Researcher: The target is MoaD, the small sulfur-carrying subunit of bacterial molybdopterin synthase, and the binder is a nanobody, with both chains numbered sequentially.

Target: MTAMVHIHLVHRQHTDGNKTVEVNGDTVGRALADLIRQYPAMEKELFDKKGGLHGHIEIYLNAESAFPGELEKPVAPGDDIQIITFLAGG

Starting nanobody: EVQLVESGGGTVQPGGSLRLSCEVSGTTVDDKVFGWDRQAPGKQRELVATINIVGRTYYADSVKGRFAISRDKDKNTVYLEMNNLKPEDTAVYYCDVGLGWSLDSRRHTSWGQGTQVTVSS

Predicted complex (target, then binder):
């Protein structure tokens, strides 16, 4: 019942060096909440103080962009969620 | 489709309290970011408070310490408790939802007119 989150190199200090993290959740939002439960520092890496995803963060689900409406996209067991960070800020 | 219906507004004297409700349908309240905006006559819409996917809250400086946002998963409802209300809090209040990138660029607003809060002596 788990999906795999792939952590960009720039964030791995916040996941104990792990490049992948197993998560539970049937939406991207729930999956990211489970990632943050396991690694709380990821909250500020992914979300600004007002709750929006940072503009330099992109979410891919099974190699397809989850934009727009990322958090509500459905997640099935065995899915891959990739967190991509653009260094250009946006 | 997501629908947000605000209620609970009214007229109160300075120092009074109100609780706003946002009934949510078409989505769940515990896996998205929800917020309250307000718009006073002649002013731009202002973000007042948010609650994110893990329950962390944000408040604008003008309301910090007086307002509290919360959610109830069983009722699929988001609340804004407003205490020690001031005349400058007079506005139409809107519930909104953030589905990913920035609440301002991708939010759904309620289908109604929002809910009016008036603080006057």
């Amino acid at each position: 019942m788990t999906a795999m989150v792939h952590i960009h190199l720039v964030h791995r200090q916040h996941t104990d060096g792990n490049k992948t993290v197993e998560v539970n959740g049937d939406t991207v939002g729930r999956a990211l909440a489970d990632l943050i439960r396991q690694y709380p520092a990821m909250e500020k890496e992914l979300f600004d103080k007002k709750g929006g995803l940072h503009g330099h963060i992109e979410i891919y689900l099974n190699a397809e962009s989850a934009f727009p409406g990322e958090l509500e996209k459905p997640v099935a067991p065995g899915d891959d969620i990739q967190i991509i960070t653009f260094l250009a800020g946006g | 489709e997501v629908q947000l219906v605000e209620s609970g507004g009214g007229t109160v004297q300075p120092g009074g309290s109100l609780r706003l409700s946002c009934e949510v349908s078409g989505t769940t309240v515990d896996d998205k970011v929800f917020g309250w905006d307000r718009q006073a006559p002649g002013k731009q819409r202002e973000l007042v408070a948010t609650i994110n996917i893990v329950g962390r809250t944000y408040y604008a400086d003008s309301v910090k310490g007086r307002f509290a946002i919360s959610r109830d998963k069983d009722k699929n409802t988001v609340y804004l408790e407003m205490n020690n209300l001031k005349p400058e809090d007079t506005a139409v209040y809107y519930c909104d939802v953030g589905l990913g990138w920035s609440l301002d660029s991708r939010r759904h607003t309620s289908w109604g007119q929002g809910t009016q809060v008036t603080v006057s002596s």

What is the site like?

Modeller: It combines the target's helical residues around Ala33 and Leu71 with the loop from Phe47 to His56. Hydrophobic side chains lie among charged ones such as Arg30, Glu43, Lys50 and Glu72. All structures and binding effects here are predictions from modelled interfaces, not measurements.

Researcher: The binder's Val33, in CDR1, rests against the target's Gly51. What does V33L do?

Modeller: It ranks lower than the starting design. Leucine keeps that contact, and the binder gains others, including a salt bridge from Asp104 to the target's Lys50. The contacts don't explain the drop.

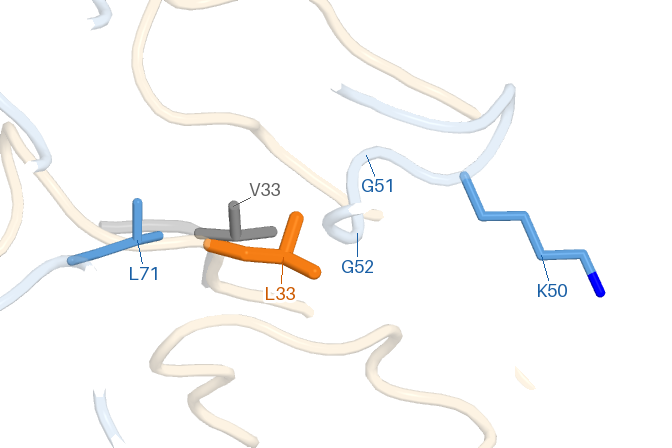
V33L near the target's Gly51 and Leu71, with the old side chain gray, the new one orange and target residues blue. Here and below, any dashes link polar atoms that lie close in one sampled model; the description keeps to bonds found in a majority of the models.

Researcher: What about K32R, V54L and G100A? The binder's Lys32 meets the target's Glu72, Val54 meets its Ala33, Ile36 and Glu43, and Gly100 forms a backbone hydrogen bond with its Leu53.

Modeller: Predicted binding is far weaker, with no reliable placement on the target. Each side chain grows, so crowding is plausible, but no single edit can be blamed.

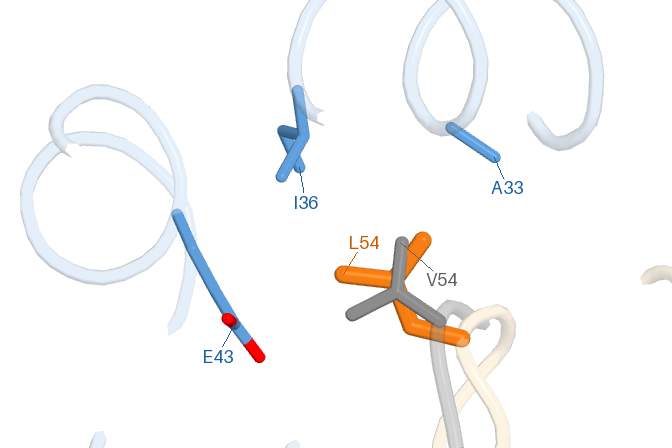
V54L beside the target's Ala33, Ile36 and Glu43.

Researcher: And L99I, G100I and R106T in CDR3? Besides Gly100's bond, the binder's Leu99 touches the target's Gly69 and bonds backbone to backbone with its Glu70 and Leu71. Binder Arg106 grazes target Pro68 and Gly69.

Modeller: This mutant badly underperforms in silico, and its pose is uncertain. Adjacent beta-branched residues may restrict the backbone shape those bonds need.

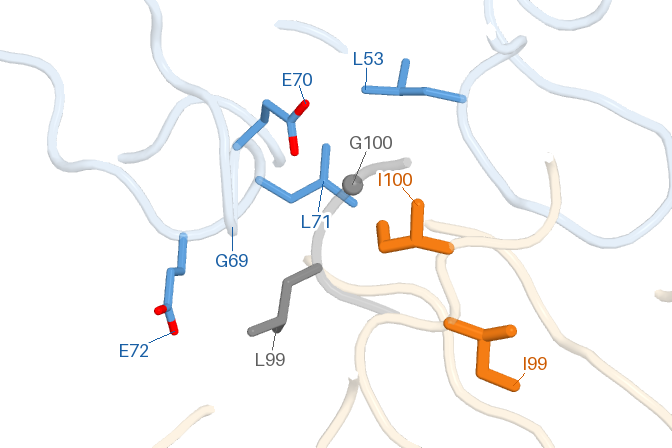
L99I and G100I, overlaid on the earlier pose, near the target's Leu53 and Gly69 through Glu72.

Researcher: K32M, V33R and G100V change the binder residues at the target's Glu72, Gly51 and Leu53, respectively. How do they fare?

Modeller: They rank far lower, without a convincing bound arrangement. Every mutant so far that replaces binder Gly100 does poorly, perhaps because glycine's flexibility matters, but other edits always accompany it.

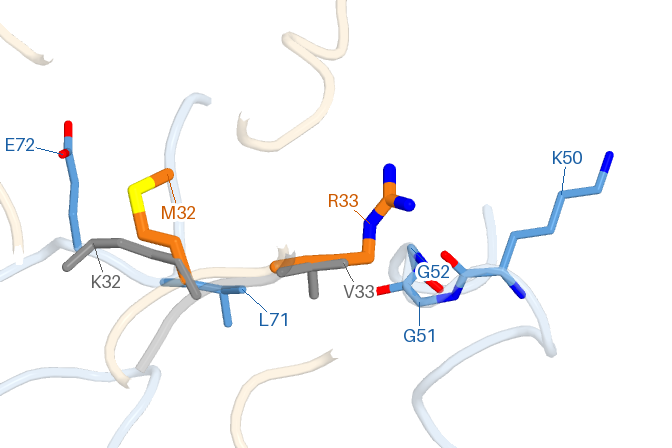
V33R and K32M, overlaid on the earlier pose, near the target's Gly51 and Glu72.

Researcher: The binder's Ser102 only brushes the target's Leu53. What happens with S102K?

Modeller: Predicted binding is essentially unchanged. Lysine lies against the target's Phe67, and the binder gains contacts with target Leu71 and Ile59. These bring no evident benefit, so the starting sequence remains the working design.

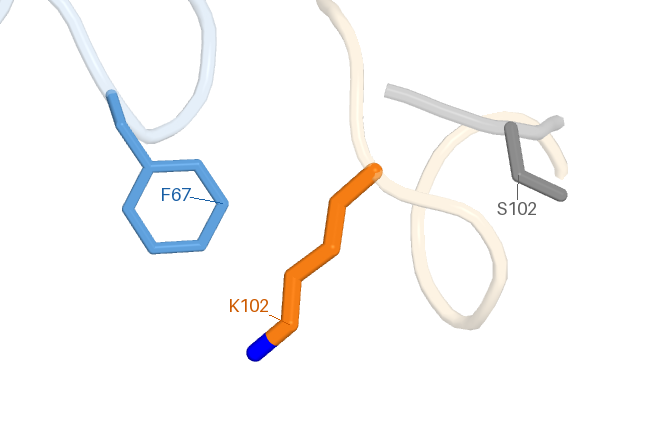
S102K beside the target's Phe67, with the old binder overlaid on the new pose.

Researcher: Consider I53L, Y58K and G98Y. The binder's Ile53 nestles against the target's Leu32, Ala33 and Phe47, Tyr58 lies along its Lys49 and Lys50, and Gly98 skims its Leu71.

Modeller: The mutant ranks much lower, and its placement is unresolved. Lysine facing lysines could be repelled, and tyrosine may not fit in a glycine's space.

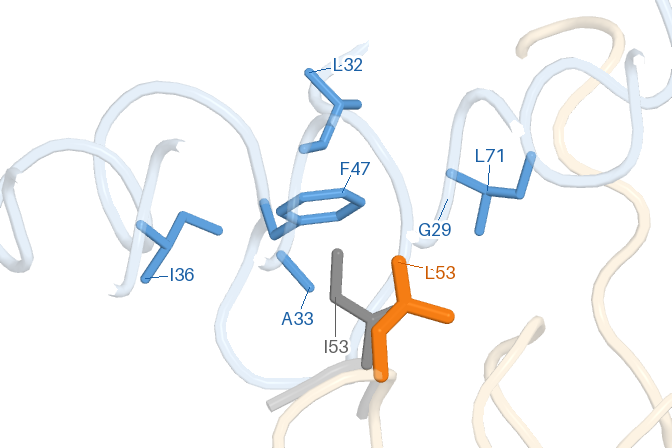
I53L, overlaid on the earlier pose, among the target's Leu32, Ala33 and Phe47.

Researcher: What of D30I, I53K and V54Y? The binder's Asp30 forms a salt bridge with the target's Arg30, while Ile53 and Val54 cover the hydrophobic patch around target Ala33.

Modeller: Predicted binding is much weaker, with no dependable pose. Removing a salt bridge while putting charge and bulk into that patch could hurt in several ways.

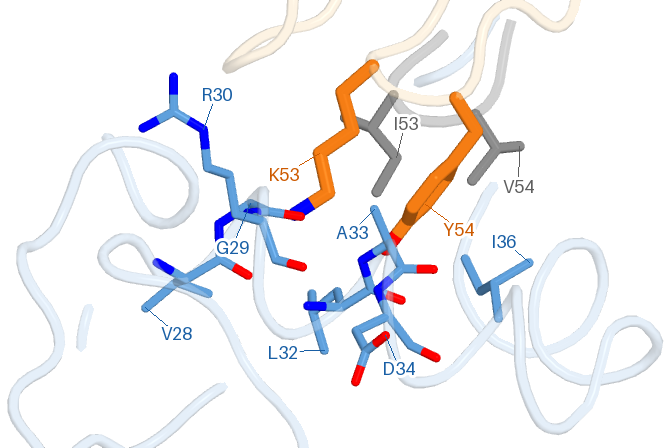
I53K and V54Y, overlaid on the earlier pose, near the target's Leu32, Ala33 and Ile36.

Researcher: How does K32S do alone, given the binder lysine's contact with the target's Glu72?

Modeller: It underperforms in silico by a wide margin, and no clear pose emerges. This position evidently matters, and serine may be too short to reach the target.

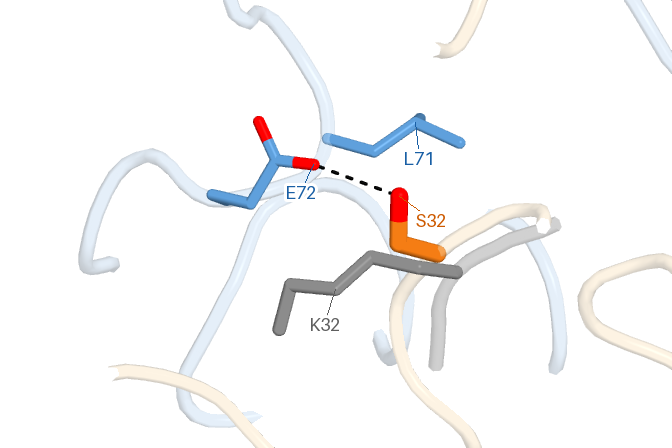
K32S near the target's Leu71 and Glu72.

Researcher: In CDR2, the binder's Arg56 touches the target's Glu43 and forms a salt bridge with it. What about R56H?

Modeller: It outperforms the working design in silico and replaces it. Histidine stays against that glutamate, with a hydrogen bond instead of the salt bridge. A compact ring may hold the contact at less cost in flexibility than a long charged chain.

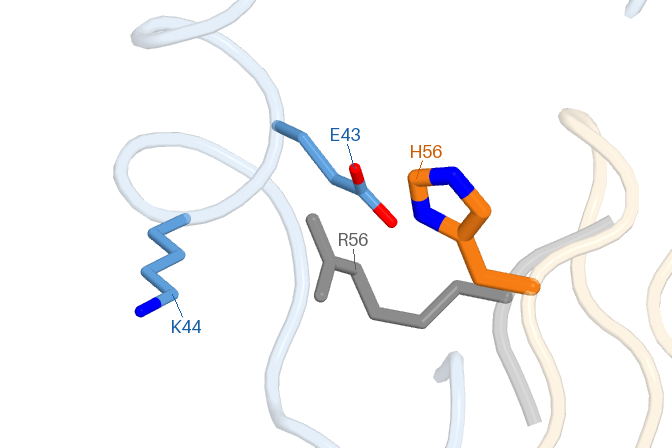
R56H beside the target's Glu43 and Lys44.

Researcher: Now take V33I, H56K and R106Y. The binder's Val33 meets target Gly51, its His56 bonds to target Glu43, and its Arg106 has no consistent partner.

Modeller: Together they rank far lower. Isoleucine adds contact with the target's Leu71, lysine restores a salt bridge to its Glu43, and tyrosine grazes its Lys50 and Gly51. These contacts don't explain the loss, though it fits a preference for valine and histidine at those binder positions.

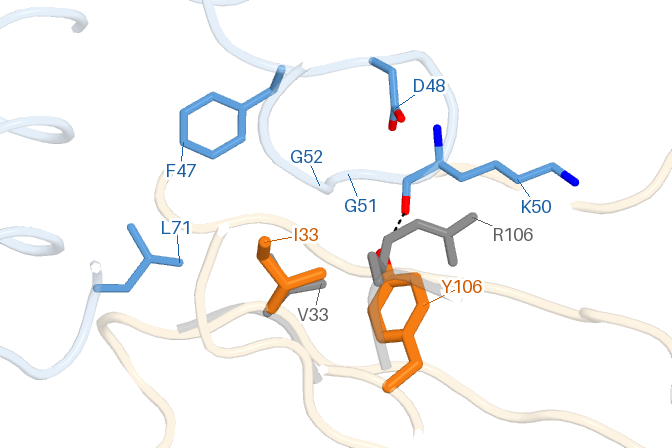
V33I and R106Y near the target's Lys50, Gly51 and Leu71.

Researcher: And D31S, K32N and S105G? The binder's Asp31 hydrogen-bonds to the target's Thr27, touches its Gly29 and forms a salt bridge with its Arg30. Binder Lys32 meets target Glu72, while Ser105 makes no lasting contact.

Modeller: Predicted binding is stronger, and this becomes the working design. Serine keeps the bond to target Thr27, while asparagine touches target Leu71 and hydrogen-bonds to Glu72. The new glycine stays unengaged. Binder Thr28 and Asp30 settle against the target's Arg30, although Leu99 loses its backbone bonds. Asparagine may offer a reach and polarity that serine lacked, but the credit belongs to the whole set.

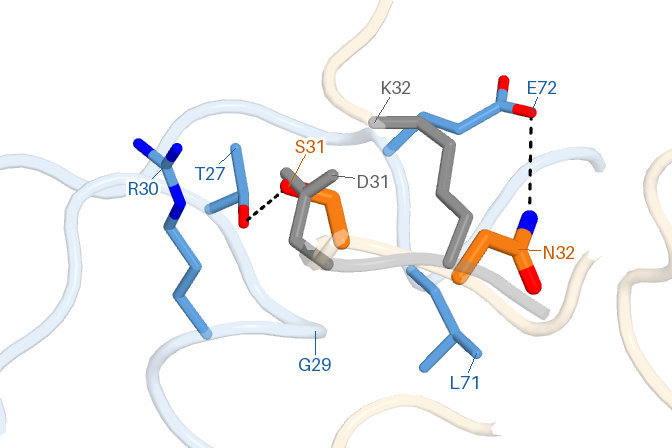
D31S and K32N beside the target's Thr27, Arg30, Leu71 and Glu72.

Researcher: The binder's Thr28 now leans on the target's Arg30. What does T28D do?

Modeller: It ranks lower, although aspartate keeps the contact and adds a salt bridge. Binder Asp30 already pairs with that arginine, so another acid may not repay the cost of shedding water.

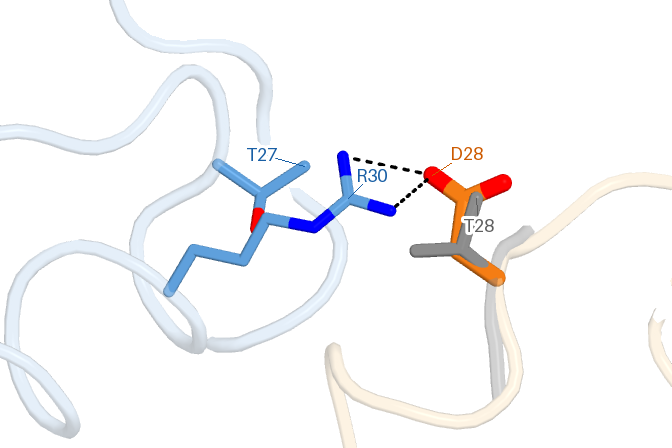
T28D near the target's Thr27 and Arg30.

Researcher: How about Y58E, where the binder's tyrosine lies along the target's Lys49 and Lys50?

Modeller: Predicted binding is weaker. Glutamate touches only Lys49, without a salt bridge, and binder Thr50 loses its hydrogen bond to the backbone of target Lys50. The broad ring probably supports the lysines' hydrocarbon stems better than an opposite charge does.

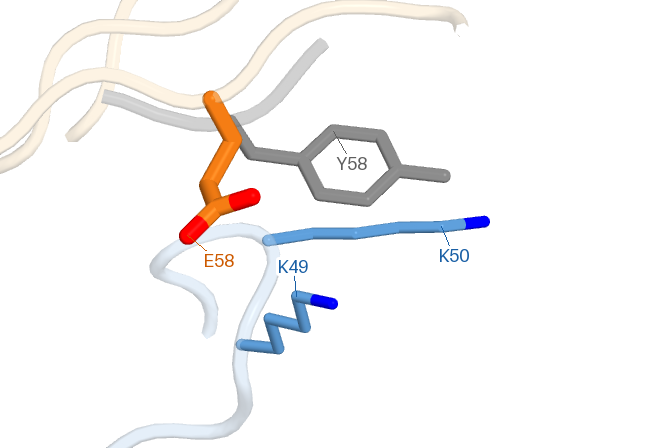
Y58E beside the target's Lys49 and Lys50.

Researcher: What about Y58I, G100D and H108R? The binder's Tyr58 covers those lysines, Gly100 now just brushes target Gly52, and His108 has no regular partner.

Modeller: The mutant underperforms heavily in silico. Isoleucine scarcely reaches the lysines, and aspartate finds no stable contact. Arginine gains a salt bridge to target Glu72 and binder Trp101 meets target Lys50, but these apparently cannot offset losing the ring, the glycine or both.

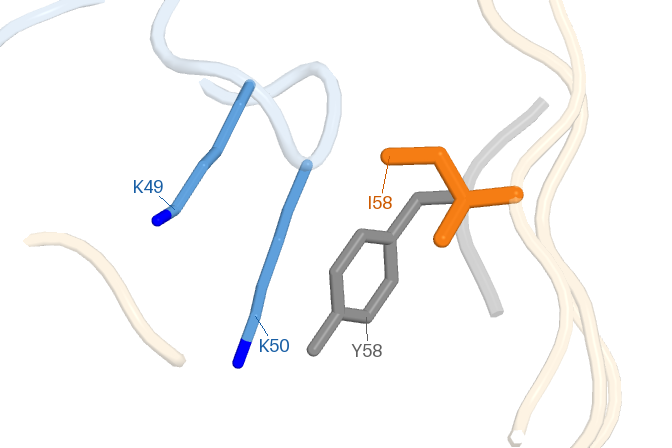
Y58I beside the target's Lys49 and Lys50.

Researcher: Take N32Y, V33S and H56R. The binder's Asn32 engages the target's Leu71 and Glu72, Val33 its Gly51, and His56 its Glu43.

Modeller: They rank far lower, with no trustworthy pose. Arginine reverses a favorable edit, tyrosine may crowd the site and serine offers less hydrophobic surface, but their shares are unknown.

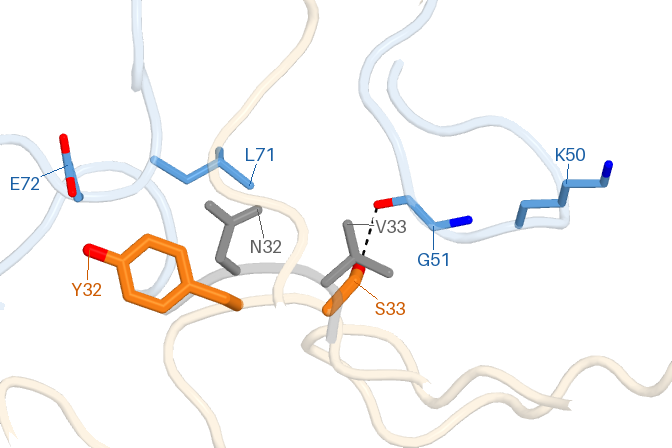
N32Y and V33S near the target's Gly51, Leu71 and Glu72.

Researcher: And W101N, D104I and T109S? The binder's Trp101 hydrogen-bonds to the backbone of target Leu53, Asp104 skims target Phe67, and Thr109 holds no contact.

Modeller: This mutant outperforms the working design in silico and is carried forward. Isoleucine rests on the target's Phe67, asparagine only grazes its Gly55, and the new serine stays free. Binder Ser102 also meets Phe67, and Leu103 gains contact and a backbone bond with target Gly55. CDR3 seems to resettle, and a hydrophobic side chain should suit phenylalanine better than an acid, though no edit is isolated.

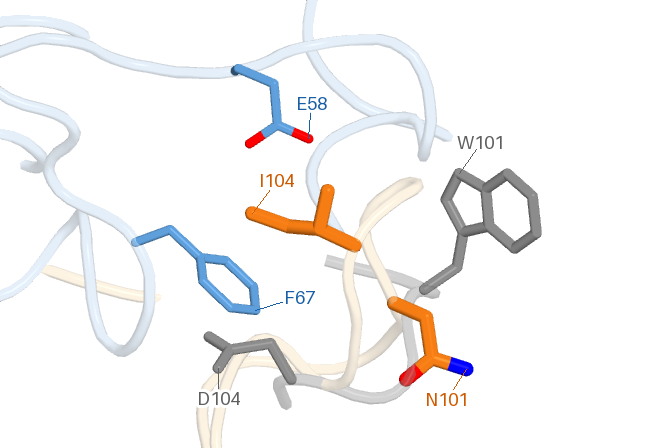
W101N and D104I near the target's Glu58 and Phe67, with the old binder overlaid on the new pose.

Researcher: What happens with D30S, S31G and Y58I? The binder's Asp30 pairs with target Arg30, Ser31 bonds to target Thr27, and Tyr58 covers target Lys49 and Lys50.

Modeller: Predicted binding is far weaker. Serine trades the salt bridge for a hydrogen bond, glycine loses Thr27, and isoleucine keeps only Lys50. Binder Val33 and Ile53 gain contacts with target Phe47 and Ile36, respectively, but the combined losses probably outweigh them.

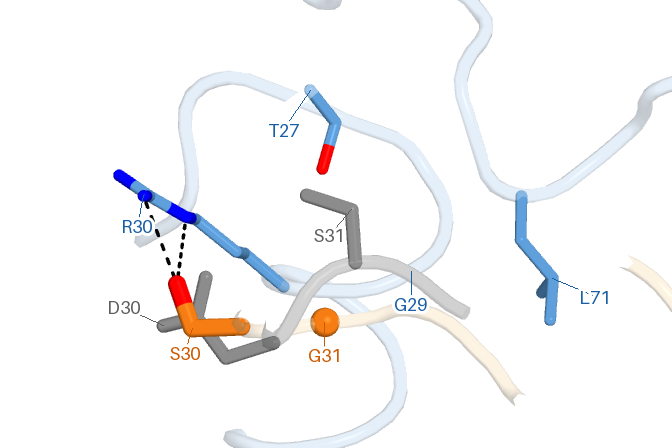
S31G and D30S near the target's Thr27, Gly29 and Arg30.

Researcher: The binder's Ile53 sits against the target's Leu32, Ala33 and Phe47. What does I53E do?

Modeller: It ranks far lower, and no credible pose remains. Burying a charge in this hydrophobic patch is the likely cost.

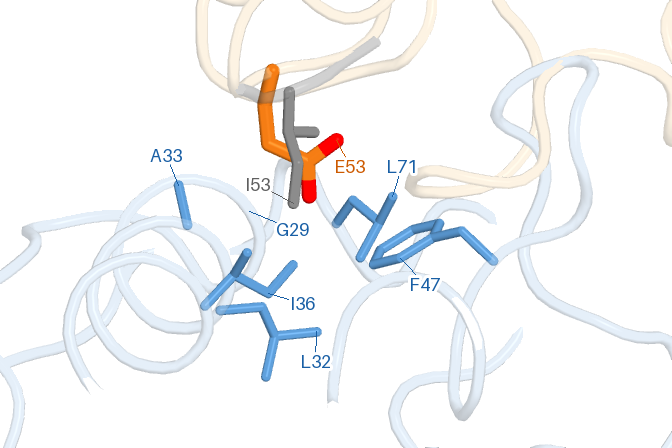
I53E, overlaid on the earlier pose, among the target's Leu32, Ala33 and Phe47.

Researcher: Which design is best overall?

Modeller: The one carrying D31S, K32N, R56H, W101N, D104I, S105G and T109S. It ranks far higher than the start, with a confidently predicted interface.

Final nanobody: EVQLVESGGGTVQPGGSLRLSCEVSGTTVDSNVFGWDRQAPGKQRELVATINIVGHTYYADSVKGRFAISRDKDKNTVYLEMNNLKPEDTAVYYCDVGLGNSLIGRRHSSWGQGTQVTVSS

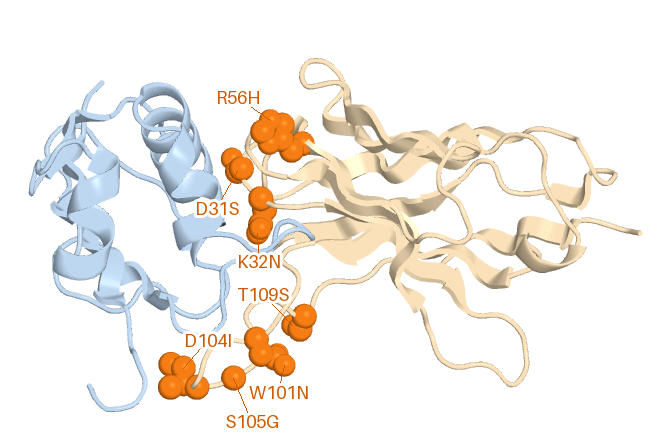
The final complex, with the target pale blue, the binder pale orange and side chains that differ from the start as orange spheres.

Researcher: What does this target want from a binder?

Modeller: The predictions favor compact hydrophobic side chains, binder Ile53 and Val54, on the patch around target Ala33, and valine at binder position 33 against target Gly51. They favor the ring of binder Tyr58 along the target's Lys49 and Lys50, and histidine at binder position 56 facing target Glu43. In CDR1, the preferred combination has Thr28 and Asp30 at the target's Arg30, Ser31 bonding to its Thr27, and Asn32 against its Leu71.

In the final CDR3, Leu103 lies on the target's Gly55, His56 and Phe86, and Ile104 on its Phe67. Binder Ser102 and His108 hydrogen-bond to target Glu58 and Glu72, respectively, while Arg107 bonds to the target's backbone and forms a salt bridge with its Glu70. Some of this is inferred from the pose alone, since Leu103 and Arg107 are never edited.

The predictions argue against charge at binder position 53, serine at 32, leucine at 33, losing the ring at 58 and, less certainly, replacing Gly100. They also discourage adding salt bridges for their own sake, since close fit appears to matter more here than extra charge pairs.